# Redesigning a minibinder against beta-hydroxyacyl-ACP dehydratase

A phenylalanine sits midway along an accessible strand of beta-hydroxyacyl-ACP dehydratase from Paenibacillus, its ring on offer to a partner and the backbone on either side available for hydrogen bonding. Our 94-residue minibinder is modelled against this strand and a neighboring helix. All the structures and outcomes here are computer predictions, and none has been measured in the lab.

Target sequence: MTNPSEAYVRMIEQLPQRPPFRFVEQIDRYEAGQYLLASIRLQSVRGPMRCLPAFPEACVMEGLAQSAVLLVQLETGPLREGEVPILGSLFMRQSKAVAWHETLRYEVKPIRLLASQARIEATAYAAGEVVAEGELSLAKIQTLTKGG

Starting binder: MKKPKGFDELPNDKPMIMVAELVDGLSVEMVYDAETGEVTITTSDGREIILTPDEIDNLEKVKEKMKDLPPEIYMLLLVFLAHLPNFKAWRRNR

Predicted starting complex, target first:
């Protein structure tokens, strides 16, 4: 039997985003129908952004979006051939800057799940404190020409 | 802060919407119109920028239009554009 962390690693590796634009390193916990917890040690992605004083707010939002995609895949199944996830809407408030030495932790919870559509509540933590919170919606869509 | 019109609608071929409130208190709204291919960016300090499909495909044009905005808004735009189905500028400019 594949242990859950091996399956989670494969799911993260299959995200459309690749380094240096992948901002989820591991899935720490998944409770079906309730939440997914994920995380990243921010030093691991600093290289391209080494001149920036803090992990960018846009990248926090992207990390939450990537975590939400993982939640949806676990709840509703993997992407079919030719399917891509799209962001429909995102609301995000960031209340604290995040330092590069931090581990950023994502908590994503389903508000509503359908077979191809979801609305997700999202929260990011650093050092046990909320640094960002919001919600987003996702869909799976079929590309017009399967793979071109 | 209030959610904009259409925020609670599930995604489809209709507008993609992002609203961000930054640490410094500036709010940014980005709306993609799937029929025209345009992206409209509005800020709480009264700025409005409209990007056409041709401009979205050329990051140099995007940078020029965004030059007077805080650099974090440009980064938010890159995240927003990366989620559009036909965004090609990453392939050429990376």
């Amino acid at each position: 039997m594949t242990n859950p962390s091996e399956a989670y690693v494969r799911m993260i590796e299959q995200l459309p985003q690749r380094p240096p634009f992948r901002f989820v390193e591991q899935i720490d916990r998944y409770e079906a129908g309730q939440y997914l917890l994920a995380s990243i040690r921010l030093q691991s992605v600093r290289g391209p952004m080494r001149c920036l004083p803090a992990f960018p707010e846009a990248c926090v939002m992207e990390g939450l979006a990537q975590s939400a995609v993982l939640l949806v895949q676990l709840e509703t199944g993997p992407l079919r051939e030719g399917e891509v996830p799209i962001l429909g809407s995102l609301f995000m408030r960031q209340s604290k800057a995040v330092a590069w030495h931090e581990t950023l932790r994502y908590e994503v919870k389903p508000i509503r799940l359908l077979a191809s559509q979801a609305r997700i509540e999202a929260t990011a933590y650093a050092a046990g404190e909320v640094v960002a919170e919001g919600e987003l919606s996702l869909a799976k869509i079929q590309t017009l020409t399967k793979g071109g | 802060m209030k959610k904009p019109k259409g925020f609670d609608e599930l995604p489809n071929d209709k507008p993609m919407i992002m609203v961000a409130e930054l640490v410094d208190g500036l709010s940014v709204e980005m709306v993609y119109d799937a029929e025209t291919g345009e992206v409209t960016i509005t800020t709480s300090d009264g700025r409005e920028i409209i990007l056409t499909p041709d401009e979205i495909d050329n990051l140099e044009k995007v940078k020029e239009k965004m030059k007077d905005l805080p650099p974090e808004i440009y980064m938010l735009l890159l995240v927003f554009l990366a989620h559009l189905p036909n965004f090609k500028a990453w392939r050429r400019n990376r």

That phenylalanine is the target's F91. The binder's first strand runs alongside it, with I17, V19 and E21 making backbone hydrogen bonds to target G88, L90, M92 and Q94. The binder's N-terminal loop reaches toward R119 and E135, while its third helix rests on the target's P56 to E62 stretch.

Each variant is built on the best design so far, called the template, and its replacements carry forward only if it beats that template. Replacements always refer to the binder.

## F7→N + V19→W + L22→E

In this variant, the predicted bond with the target is far weaker than in the template. No reliable pose emerges, so we have only the old contacts to go on. Binder F7 lay against target S89, L90, F91 and E135, V19 against F91, and L22 against E57. Tryptophan may crowd the paired strands, and glutamate may repel E57, but neither effect is isolated.

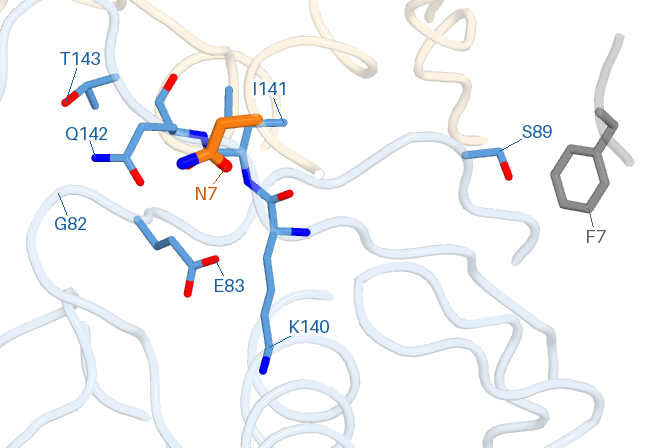
F7→N laid onto the earlier pose near target S89, K140 and I141, with the old side chain gray, the new one orange and target residues blue. Only one of the repeated predictions is pictured each time, with dashes for its possible hydrogen bonds; only those that persist from model to model count as bonds in the text.

## K3→R + M18→D + E72→I

Under these replacements, the computed affinity falls sharply, and the model cannot place the binder with confidence. Arginine could in principle keep binder K3's salt bridge to target E135, and binder E72 only grazed target E57. The likeliest culprit is M18→D, which puts a charge where methionine rested on the target's hydrophobic L90.

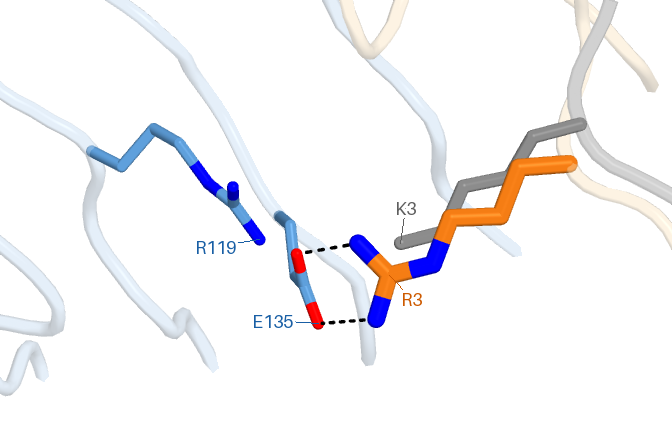
K3→R with target R119 and E135.

## F7→L + L10→F + V79→G

As for this trio, the binder is predicted to end up binding worse, in a shifted pose. Its L7 trades the surface around target F91 for S137, and F10 loses leucine's contact with target Q117. In the binder's helix, V79 had packed against target A58 and E62. Glycine, with no side chain and little taste for helices, only brushes E62.

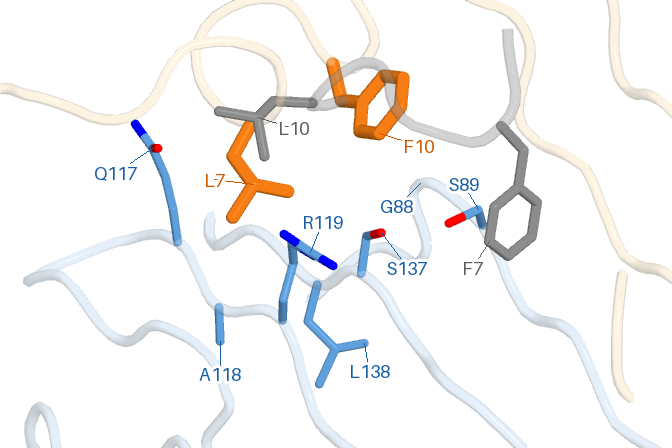
F7→L + L10→F near target S89, Q117 and S137, with the old binder laid onto the new pose.

## K3→E + F7→L

Here the modelled bond is about as strong as in the template, which stays in place. Neither new residue holds a steady contact, so the salt bridge to target E135 and the ring's packing on F91 both go. Binder D8 also leaves the vicinity of the like-charged E135, which might compensate. Evidently these loop contacts can be spared in some combinations.

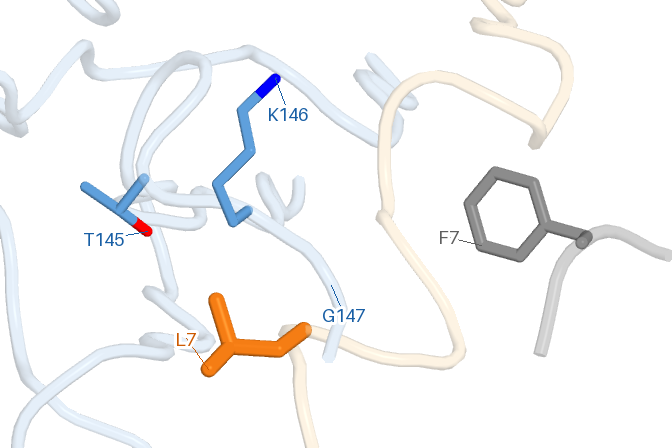
F7→L near target T145, K146 and G147, with the old binder laid onto the new pose.

## F7→L + V79→A

With this pair, predicted affinity moves downward. Binder L7 skims target R119, L136 and S137, while A79 hardly reaches A58, M61 and E62. Since F7→L was tolerated alongside K3→E, suspicion falls on position 79, where alanine probably leaves too much space between the helices.

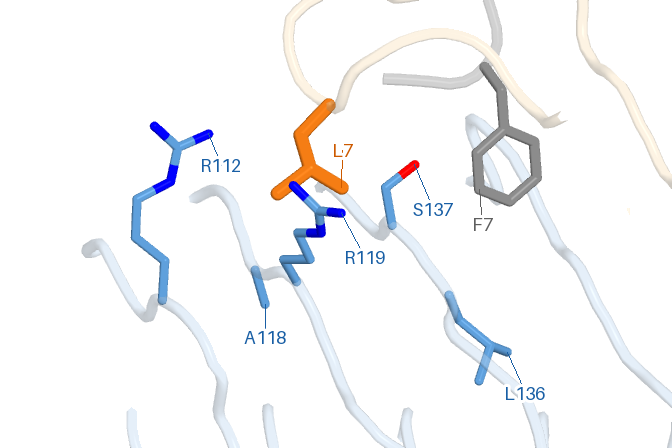
F7→L near target R119, L136 and S137, with the old binder laid onto the new pose.

## E9→K + V23→A

This binder is expected to bind worse than the template. Its position 9 grazes target S137 with either charge. At position 23, alanine keeps the backbone hydrogen bond to target E57 and adds one to Q94, but gives up valine's packing on E57, Q94 and K96. That side-chain coverage may be worth more than the added bond.

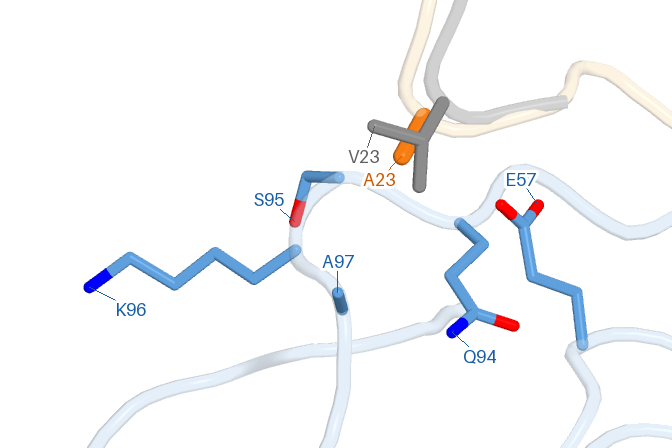
V23→A with target E57, Q94 and K96.

## D8→L + I17→Y + V79→A

In this variant, the predicted bond is weaker, and the pose moves. Binder L8 removes the charge near target E135 but also loses aspartate's backbone hydrogen bond to R119. Y17 preserves the strand pairing and adds packing on target S89, while A79 again makes only glancing contact. Binder M1 and K3 also let go of F91 and E135, so the blame is hard to assign.

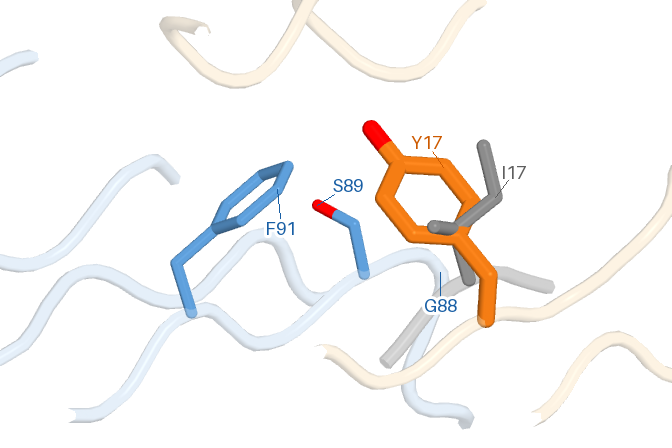
I17→Y with target G88, S89 and F91.

## D8→N + V23→P

Under this pair, the computed affinity moves upward, and the variant becomes the template. Binder N8 hydrogen bonds to target R119 without carrying aspartate's negative charge close to E135. P23, just past the binder's first strand, gives up the backbone hydrogen bond to target E57 but packs against E57, Q94, S95 and K96. Relieved repulsion and a stiffer, closer-fitting loop are both plausible reasons.

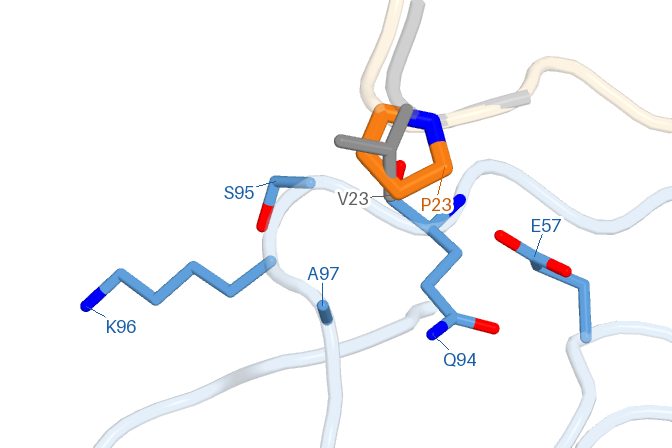
V23→P with target E57, Q94, S95 and K96.

## F7→I + M16→L

As for these replacements, the binder ends up binding about as well as before in the prediction, so neither is kept. The pose shifts, and binder I7 leaves target S89, L90 and F91 for a light touch on L144. L16 retains methionine's contact with target L87 and adds G88. Again, losing the ring at position 7 proves tolerable.

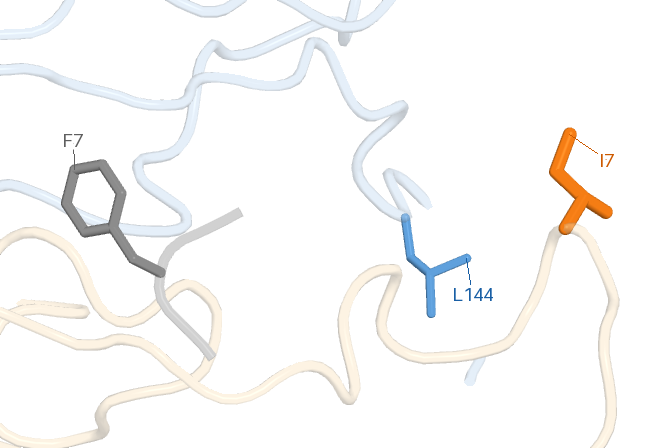
F7→I near target L144, with the old binder laid onto the new pose.

## M1→Q + P11→S + E21→R

Here the modelled bond is weaker than the template's. Binder Q1 loses a faint contact with target F91, and S11 keeps little of proline's packing on I86, L87, G88 and A139. R21 maintains the backbone pairing, but sets a positive charge beside target R93, where glutamate formed a salt bridge in the template. The pose also shifts, pulling binder F7 off target S89 and L90.

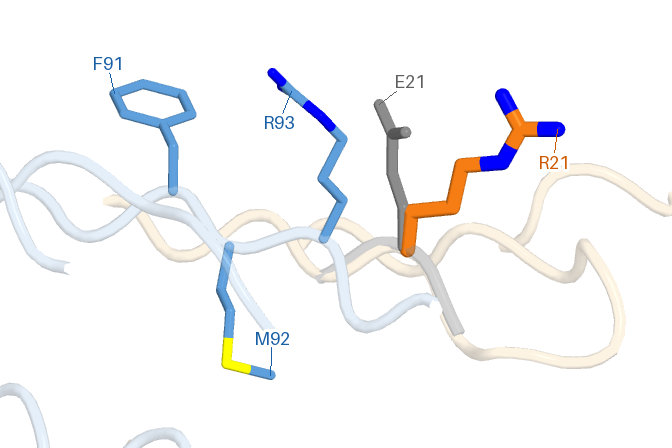
E21→R with target F91, M92 and R93.

## N8→R + P23→Y

With these two, predicted affinity drops. Binder R8 loses the hydrogen bond to target R119, an unpromising neighbor for another arginine. Y23 regains the backbone bond to target E57, but packs on S95, K96 and A97 and no longer on E57 and Q94. The binder settles differently, with its F7 moving to target T143.

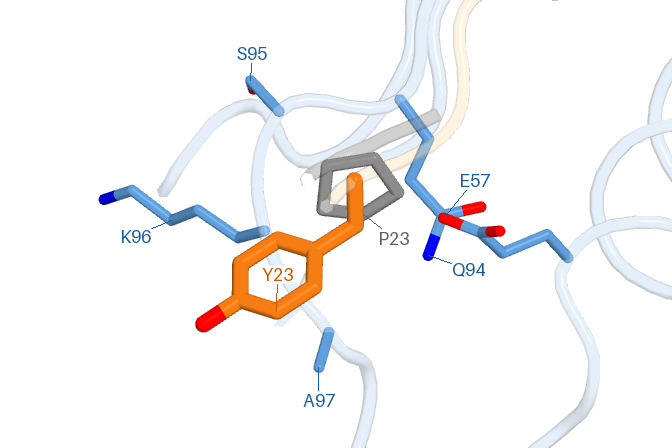
P23→Y with target E57, S95, K96 and A97.

## P11→V + N12→Q + P23→A

This trio is predicted to leave the binder binding worse. In a shifted pose, its V11 packs on target I141 in place of proline's broader patch, and Q12 loses a slight touch on I86. A23 makes backbone bonds to target E57 and Q94 but packs only on K96. Removing both prolines may also loosen the loops flanking the binder's strand.

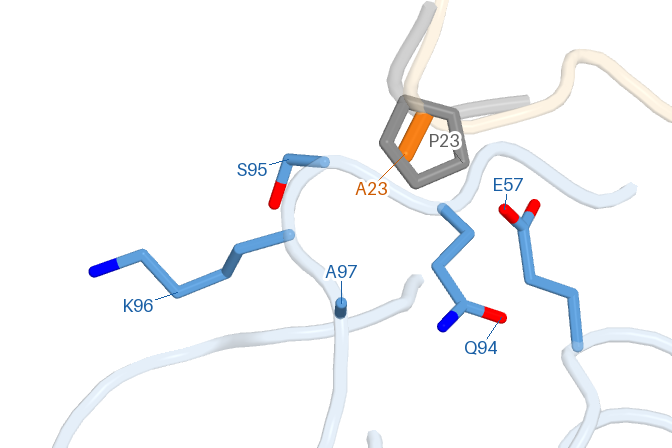
P23→A with target E57, Q94 and K96.

## K3→L + N8→I + N12→E

In this variant, the expected bond is weaker than in the template. Binder L3 swaps the salt bridge with target E135 for packing on T145. The hydrophobic I8 cannot replace asparagine's hydrogen bond to R119, and E12 finds no steady partner. The loop seems to lose its polar footholds, and binder F7 leaves target S89 and L90 as the pose moves.

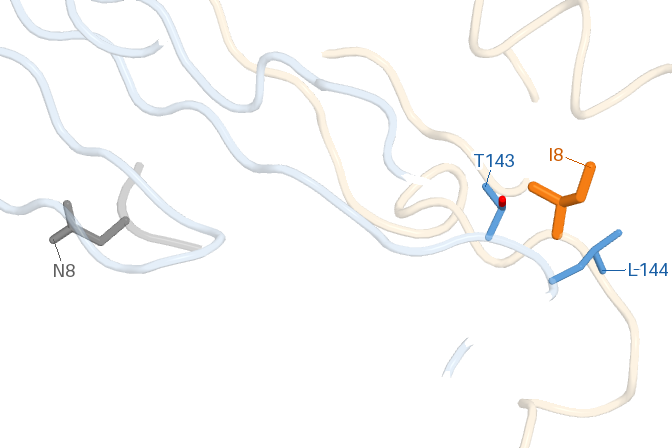
N8→I near target T143 and L144, with the old binder laid onto the new pose.

## E21→R + M75→W

Under this pair, the computed affinity plunges, and no trustworthy pose remains. Binder R21 would again face target R93, while a rigid tryptophan replaces the flexible M75 that lay on target P56. The earlier variant with R21 still docked, so the added bulk may be what makes this one so much worse.

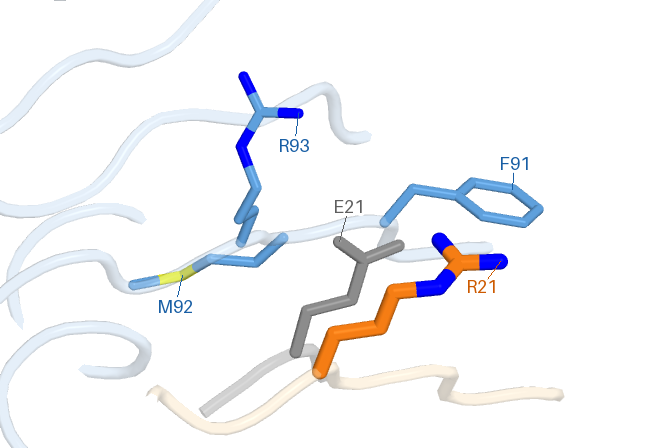
E21→R with target F91, M92 and R93.

## P23→N + L76→M

As for this variant, the prediction has it binding worse. Binder N23 forms backbone bonds to target E57 and Q94, yet its packing shrinks to S95. In the helix, M76 keeps leucine's contact with target M61 but loses A58. Once more, extra backbone bonds at position 23 do not appear to make up for lost packing.

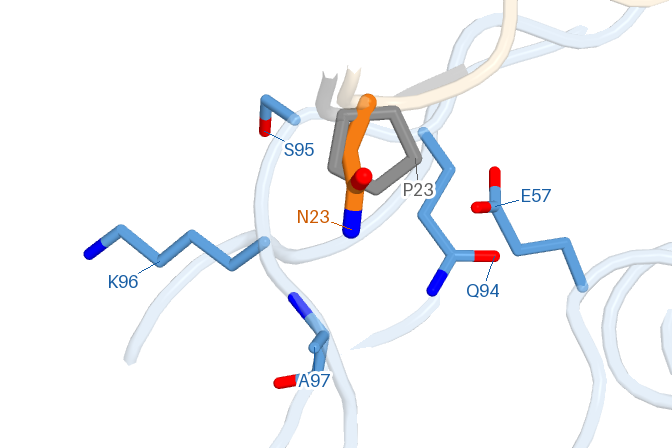
P23→N with target E57, Q94 and S95.

## M1→L + L10→A + M18→I

Here the predicted bond is stronger, and the variant takes over as the template. Binder L1 packs on target F91, which methionine only grazed, while A10 gives up Q117. I18 keeps the contacts with target M61 and L90 and adds L87. Its branched side chain favors a strand and plausibly suits this hydrophobic patch, though it cannot take sole credit. Binder V79 now packs on M61 too, and the gain comes even though binder E21 loses its salt bridge to R93.

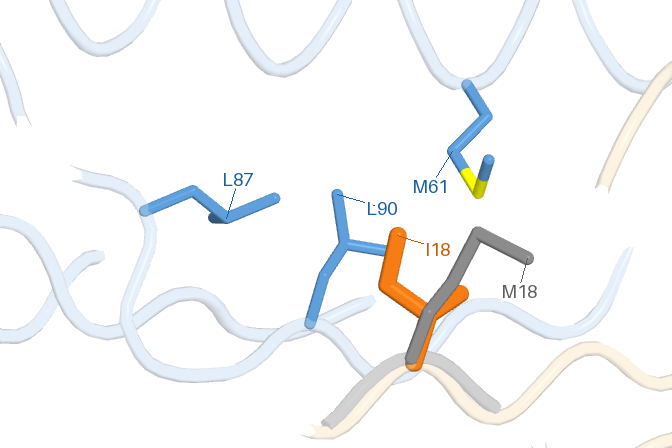
M18→I with target M61, L87 and L90.

## P15→I + S27→A + K88→R

With these replacements, the modelled affinity barely moves, and the template stays. Binder position 15 only brushes target G88 before and after, and positions 27 and 88 have no steady target contact. Small gains and losses elsewhere on the interface seem to balance.

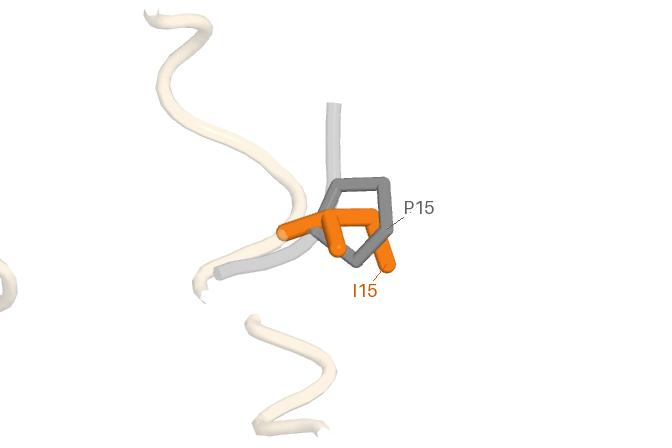
P15→I, with no target residue close enough to be drawn.

## What this target wants from a binder

The best design carries M1→L + D8→N + L10→A + M18→I + V23→P. It is predicted to bind far better than the starting binder, with a confidently modelled interface.

Final binder: LKKPKGFNEAPNDKPMIIVAELPDGLSVEMVYDAETGEVTITTSDGREIILTPDEIDNLEKVKEKMKDLPPEIYMLLLVFLAHLPNFKAWRRNR

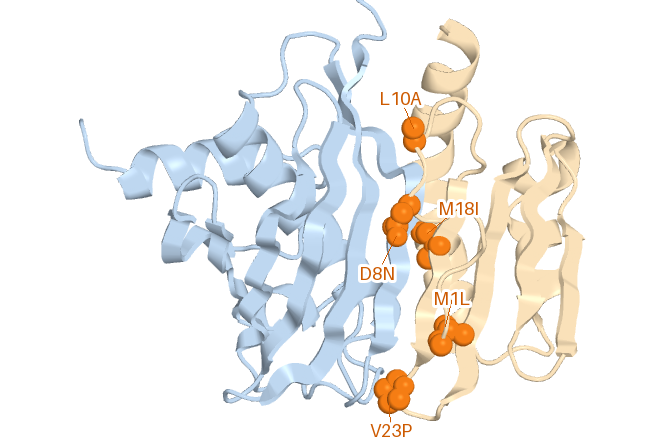
The whole final complex, with the target pale blue, the binder pale orange and side chains that differ from the start as orange spheres.

The predictions favor a binder that pairs its backbone with the target's G88 to Q94 strand through positions 17, 19 and 21, then covers the neighboring surface with well-fitted hydrophobic side chains. That means isoleucine at 18 against target M61, L87 and L90, valine at 19 and leucine at 1 against F91, and proline at 23 against E57 and Q94 to K96.

On the binder's helix, they favor keeping M75, L76 and V79 against target P56, A58 and M61. Binder H83 hydrogen bonds to target E62, and F87 and W90 cover target I86, though these positions go untested. Near target R119 and E135, neutral, polar asparagine is the preferred choice at binder position 8, while the contacts of K3 and F7 look negotiable.

Because the replacements come in groups, the warnings are inferences. The predictions argue against a charge at binder position 18, arginine at 8 or 21 facing the target's own arginines, tryptophan at 19 or 75, shrinking V79, and trading the packing of P23 for extra backbone hydrogen bonds.